# A helical minibinder against a bacterial deacetylase

The starting design was a 69-residue minibinder that laid its first helix across its target, N-acetyl-alpha-D-glucosaminyl L-malate deacetylase 1 from the Terrabacteria group.

Target sequence: MGQPEPLTPLAEDWQRALAVVAHPDDLEFGAAAAVARWTGQGKQVVYCLLTSGEAGIDGMPPERSRVLREEEQRASAAVVGVDTVEFLGLPDGLLEYGVALRREIAAVVRRHRPDIVLTNNFRDTWDGAYALNQADHIACGRATLDAVRDAGNRWIFPEQLTDGVRPWSRVREVWAAGSPQARHGVDVTASFDRGVASLRAHGAYLSGLGDGGFDAEEFLEGLARPAGGRLGVRYGAAFEVFRIDLA

Starting binder: MKFKSRKEFLMFMFFFQVARESGDEELQKELSELFKKNPDALSELMRFYREHGGRDPRDVIKEFLKEYQ

Along that helix, binder L10 met target F29 and L209, binder F14 met target F219, G222 and L223, and binder M13 and F16 rested on target W126. The second helix reached target Y130, and the third reached target E218.

Every structure and every gain, loss or tie described here was computed rather than measured. Each variant was made from the parent sequence, meaning the best design up to that point.

## The first helix and its surroundings

What happened to predicted binding with F14H, D24E and Y49I was that it went down. The variant could not be placed reliably, leaving only the old contacts as clues. Binder F14 had occupied a nonpolar patch that may suit histidine less well, and isoleucine could not reproduce binder Y49's hydrogen bond to target E218. The starting design remained the parent.

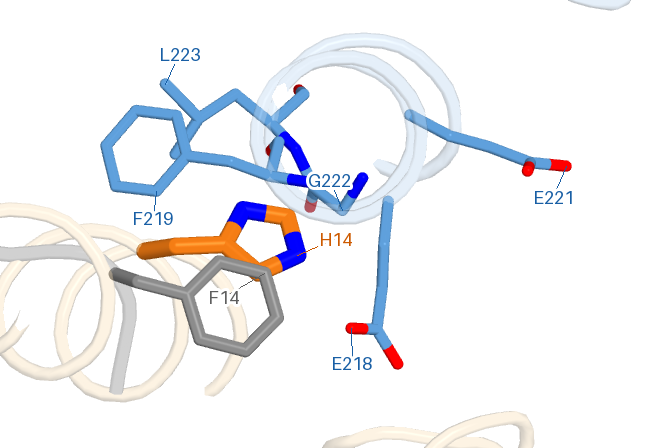
F14H laid onto the earlier pose near target F219, G222 and L223, with the old side chain gray, the new one orange and target residues blue. Throughout, dashed lines are the polar contacts of just the one model drawn; the text counts only contacts that most of the models share.

Benchmarked against the parent sequence, the M11Y, E21M and S32A variant ranked higher for predicted binding. Binder Y11 leaned on target F219, which methionine had only grazed. Binder M21 gave up a salt bridge to target R230 and met target A227, while binder A32 stayed against target Y130. Added nonpolar contact may have outweighed the lost charge pair. All three mutations were kept.

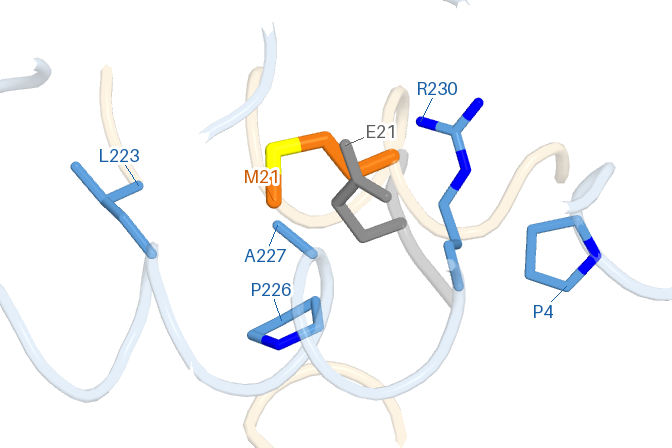
E21M beside target P226, A227 and R230.

The way I saw it, the combination of R6K, Q17M, R20N and R50K was a large gain for predicted binding. Binder K6 formed hydrogen bonds with the target backbone at G56 and L209. Binder M17 lost glutamine's hydrogen bond to target G178 but spanned target W126 and L223, a plausible home for a flexible, oily side chain. Binder N20 kept contact with target D127, and binder K50 stayed peripheral. All four were carried forward, though none could be credited alone.

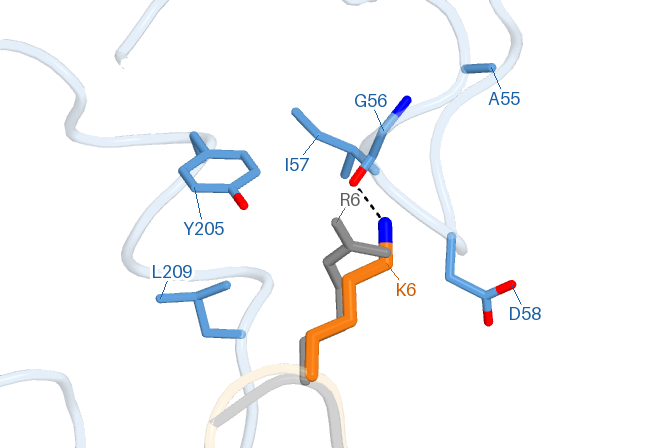
R6K near target G56, Y205 and L209.

The Y11L, N20D and K29D substitutions sharply reduced predicted affinity and were discarded. No dependable pose emerged. Leucine lacked the ring and hydroxyl that binder Y11 had used against target F214, F219 and E218. Aspartate at binder position 20 may also have been repelled by target D127.

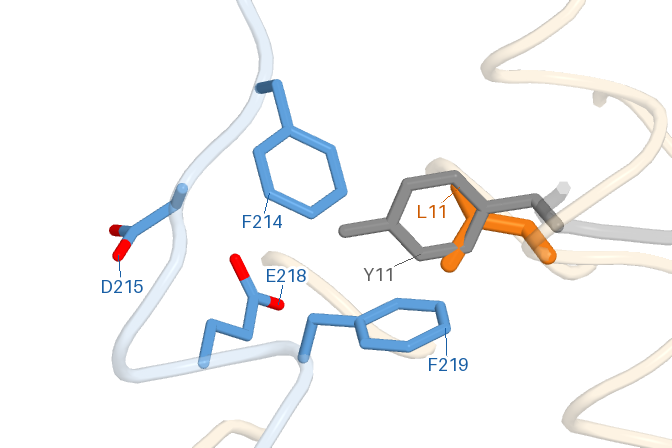
Y11L with target F214, E218 and F219.

K7A, F14M and S43M were tried next; binding rose, per the model. Binder A7 lost lysine's hydrogen bonds to target D211 and G213 but kept the backbone bond to target L209, which needs no long side chain. Binder M14 covered the same patch as phenylalanine, and binder M43 made no lasting contact. Nearby, binder L10 gained target F214 and binder Y11 bonded to the backbone of target D215, suggesting a closer fit. This variant became the parent.

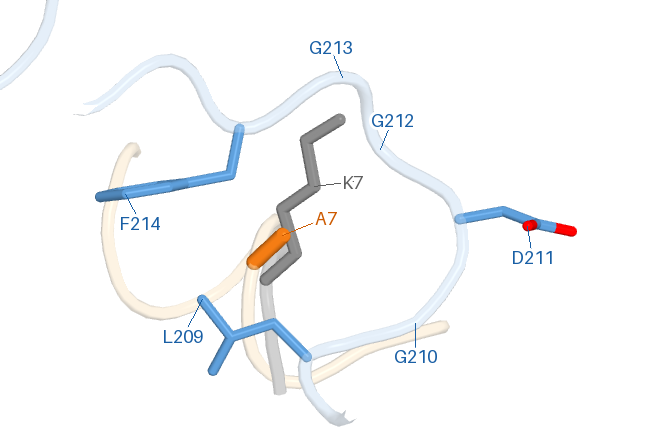
K7A beside the target stretch from L209 to F214.

In comparison to the parent sequence, the binder carrying K6T, Y11N, M14F and M17N showed a large loss of predicted affinity. The pose shifted: binder T6 lacked the bond to target G56, binder N11 had no stable partner, and binder N17 no longer reached target W126. Phenylalanine had served at position 14 before, so the shorter polar replacements seemed likelier causes. The set was dropped.

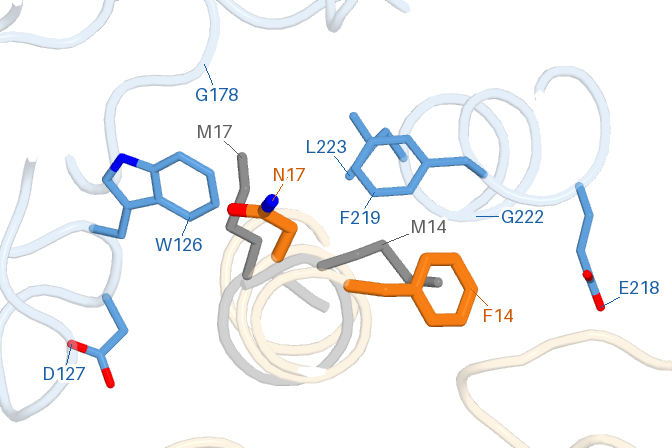
M14F and M17N among target W126, F219, G222 and L223.

## The flanks at target D127 and E218

What happened to modelled binding with M13I, Q28K and D56T was that it went up. Binder I13 stayed on target W126, and binder T56 only brushed target R225. Binder K28 lost a hydrogen bond to the side chain of target D127 but kept the one to its backbone and lay against the residue. A positive charge beside that aspartate may have helped. All three mutations entered the parent sequence.

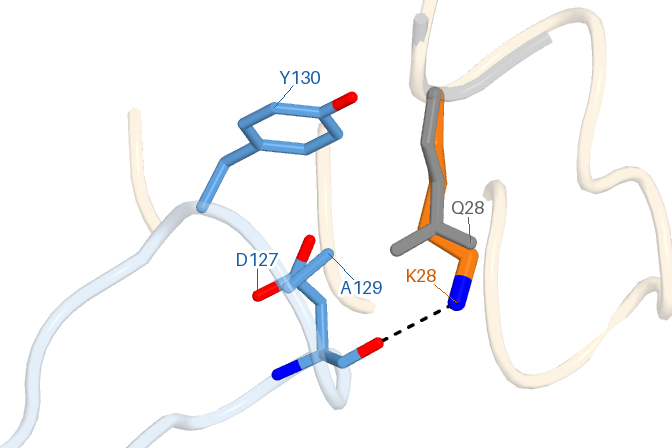
Q28K beside target D127, A129 and Y130.

Benchmarked against the parent sequence, the V18I, D40N and M46R variant ranked about equally for predicted binding. Binder I18 added contact with target G222, while binder N40 stayed off the interface. Binder R46 formed a salt bridge with target E218 as binder K50 lost its own, so one charge pair may simply have replaced another. The parent was retained.

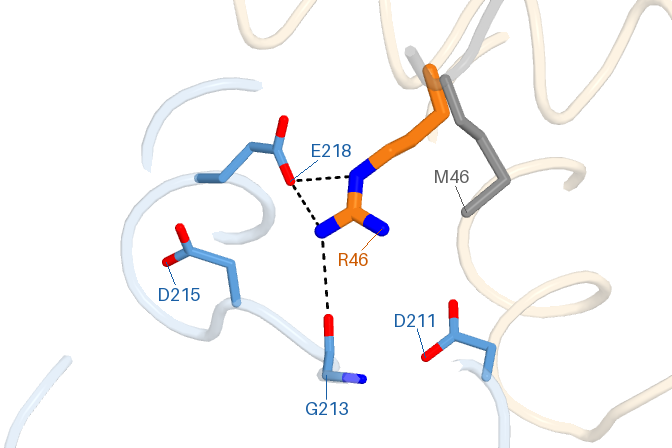
M46R near target D211, G213 and E218.

As I read it, the set of S22E, M46R and Q69S was a non-event for predicted binding. Binder E22 rested on target P226, and binder S69 found no regular partner. Binder R46 again took over target E218 from binder K50, which supported the idea of an even exchange. These mutations were not kept.

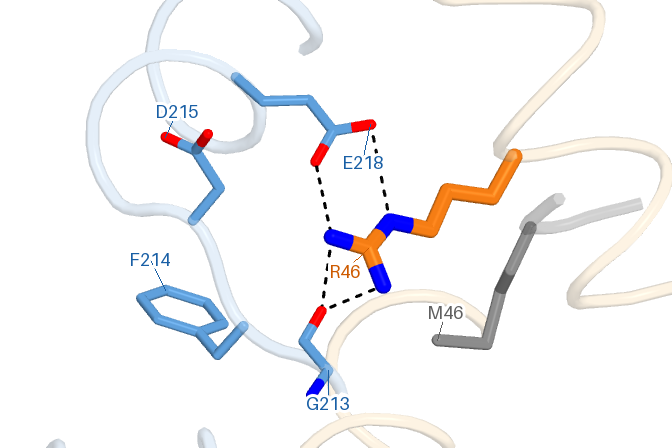
M46R with target G213, D215 and E218.

## The central face, between target W126 and L223

The M14D, F16K and R55H substitutions greatly reduced predicted affinity and were rejected. The binder's placement was uncertain. Binder M14 had covered a nonpolar patch, and binder F16 had lain against target D127, Y130 and A131. Stripping water from a charged group is costly, which probably counted against these two replacements.

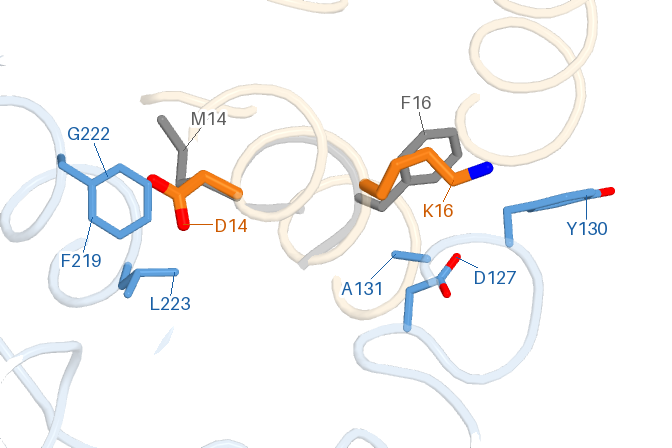
F16K and M14D laid onto the earlier pose near target D127, Y130, F219 and L223.

L10F, M17L and R55L were tried together; binding dropped, per the model. Binder F10 lost target F214 and binder L17 lost target G178, although the backbone of binder L55 gained a hydrogen bond to target R225. Both central replacements were hydrophobic, so shape may have mattered as well as oiliness. The parent stayed unchanged.

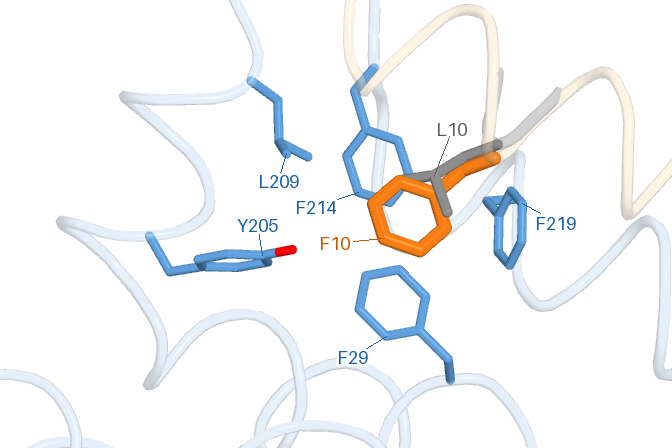
L10F among target F29, L209, F214 and F219.

In comparison to the parent sequence, the binder carrying Y11H, M14A and A32E showed a steep loss of computed affinity. It yielded no trustworthy pose and was set aside. Histidine may have fallen short of tyrosine's hydrogen-bond partners, alanine would have covered little of the patch at target F219, and glutamate would have brought bulk and charge against target Y130.

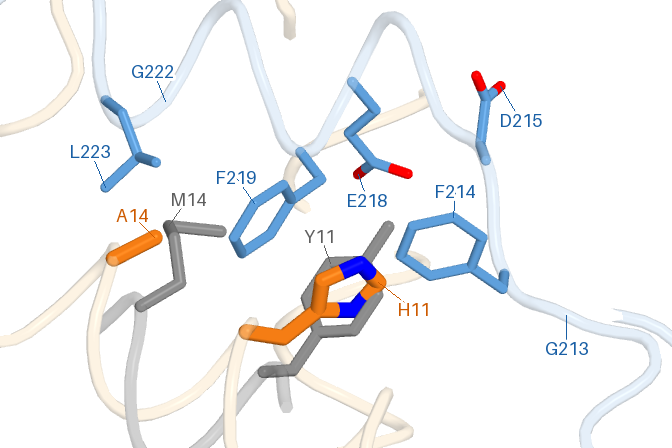
Y11H and M14A near target D215, E218, F219 and L223.

What happened to predicted binding with F16K, M21W and R58L was that it fell. Binder K16 made a salt bridge with target D127, and binder W21 reached target G178, L223 and A238 while leaving P226 and A227. Binder L58 lost contact with target M1. The contacts alone did not explain the decline, a reminder that a new salt bridge guarantees nothing. The parent stood.

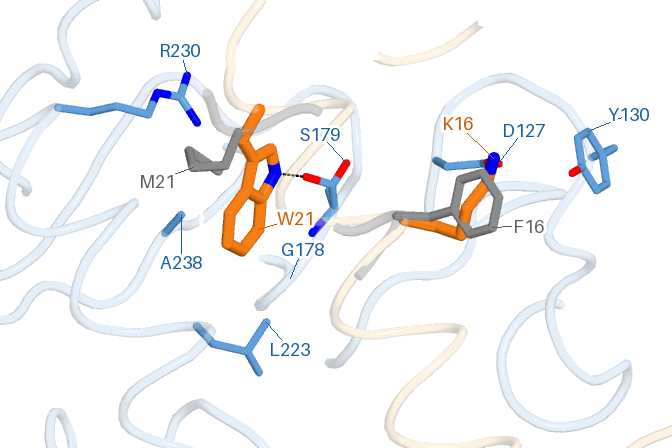
M21W and F16K with target D127, Y130, L223 and R230.

Benchmarked against the parent sequence, the N20S, M21Q and Y49R variant ranked far lower for predicted binding. Its position on the target was unresolved. Polar glutamine may have been a poor substitute for binder M21 against target P226, A227 and R230, but the other mutations could also have contributed. None was carried forward.

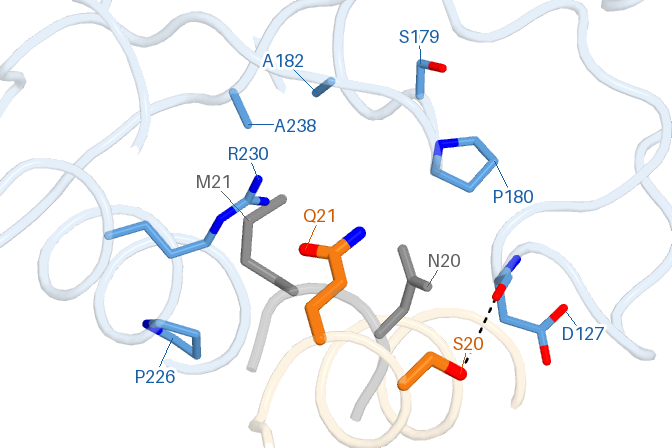
M21Q and N20S near target D127, P180, P226 and R230.

The way I saw it, the combination of M14H, F16Y, M17Y and V18A was a loss for predicted binding. Binder H14, Y16 and Y17 retained their predecessors' partners, and H14 added a hydrogen bond to the backbone of target F219. Binder A18, however, scarcely reached target P226. Thinner packing and a more polar interface were possible causes, and the variant was discarded.

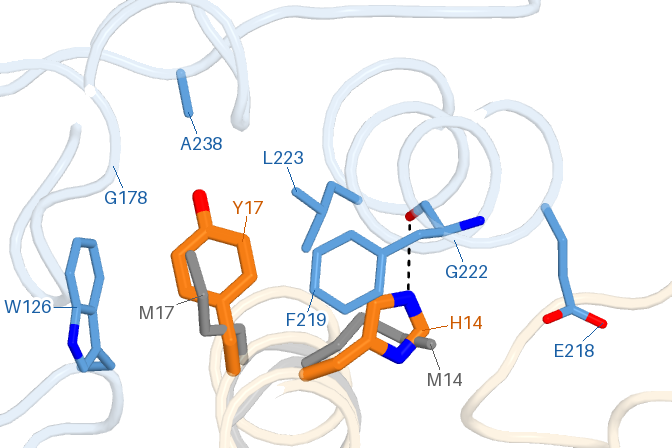
M17Y and M14H among target W126, G178, F219 and L223.

## The interface as a whole

The best design was the parent sequence established by M13I, Q28K and D56T. It ranked far above the start for predicted binding, and its interface was modelled with confidence.

Final binder: MKFKSKAEFLYFIMFFMVANMSGDEELKKELAELFKKNPDALMELMRFYKEHGGRTPRDVIKEFLKEYQ

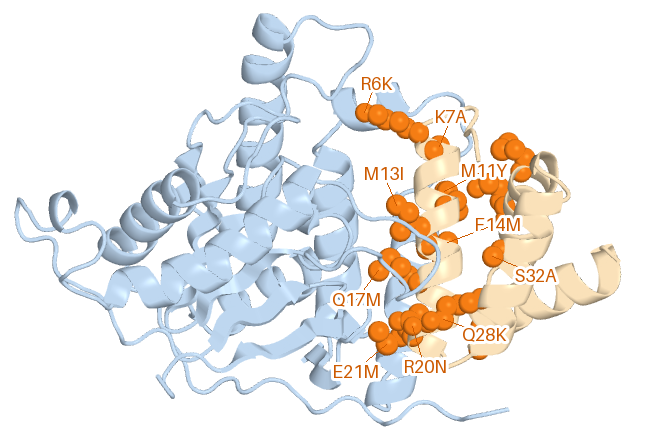
The final complex, with the target pale blue, the binder pale orange and side chains that differ from the start as orange spheres.

The predictions favored a largely hydrophobic first helix. Binder L10 sat among target F29, L209, F214 and F219, while binder I13 and F16 covered the target loop from W126 to A131. Flexible methionines suited binder positions 14, 17 and 21, along the target helix from F219 to R230. At binder position 11, tyrosine supplied both aromatic packing and hydrogen bonds to target D215 and E218.

Around that core, the favored design had alanines at binder positions 7 and 32, hydrogen bonds from binder K6, N20 and K28 to the target backbone, and binder K50 paired with target E218. Offering E218 another positive partner brought no predicted benefit.

Because mutations always came in groups, preferences at single positions remained inferences. Within that limit, the predictions favored avoiding charged, polar or tiny residues at binder position 14, lysine at 16, and replacements for binder L10, Y11, M17 or M21, even hydrophobic ones of a different shape.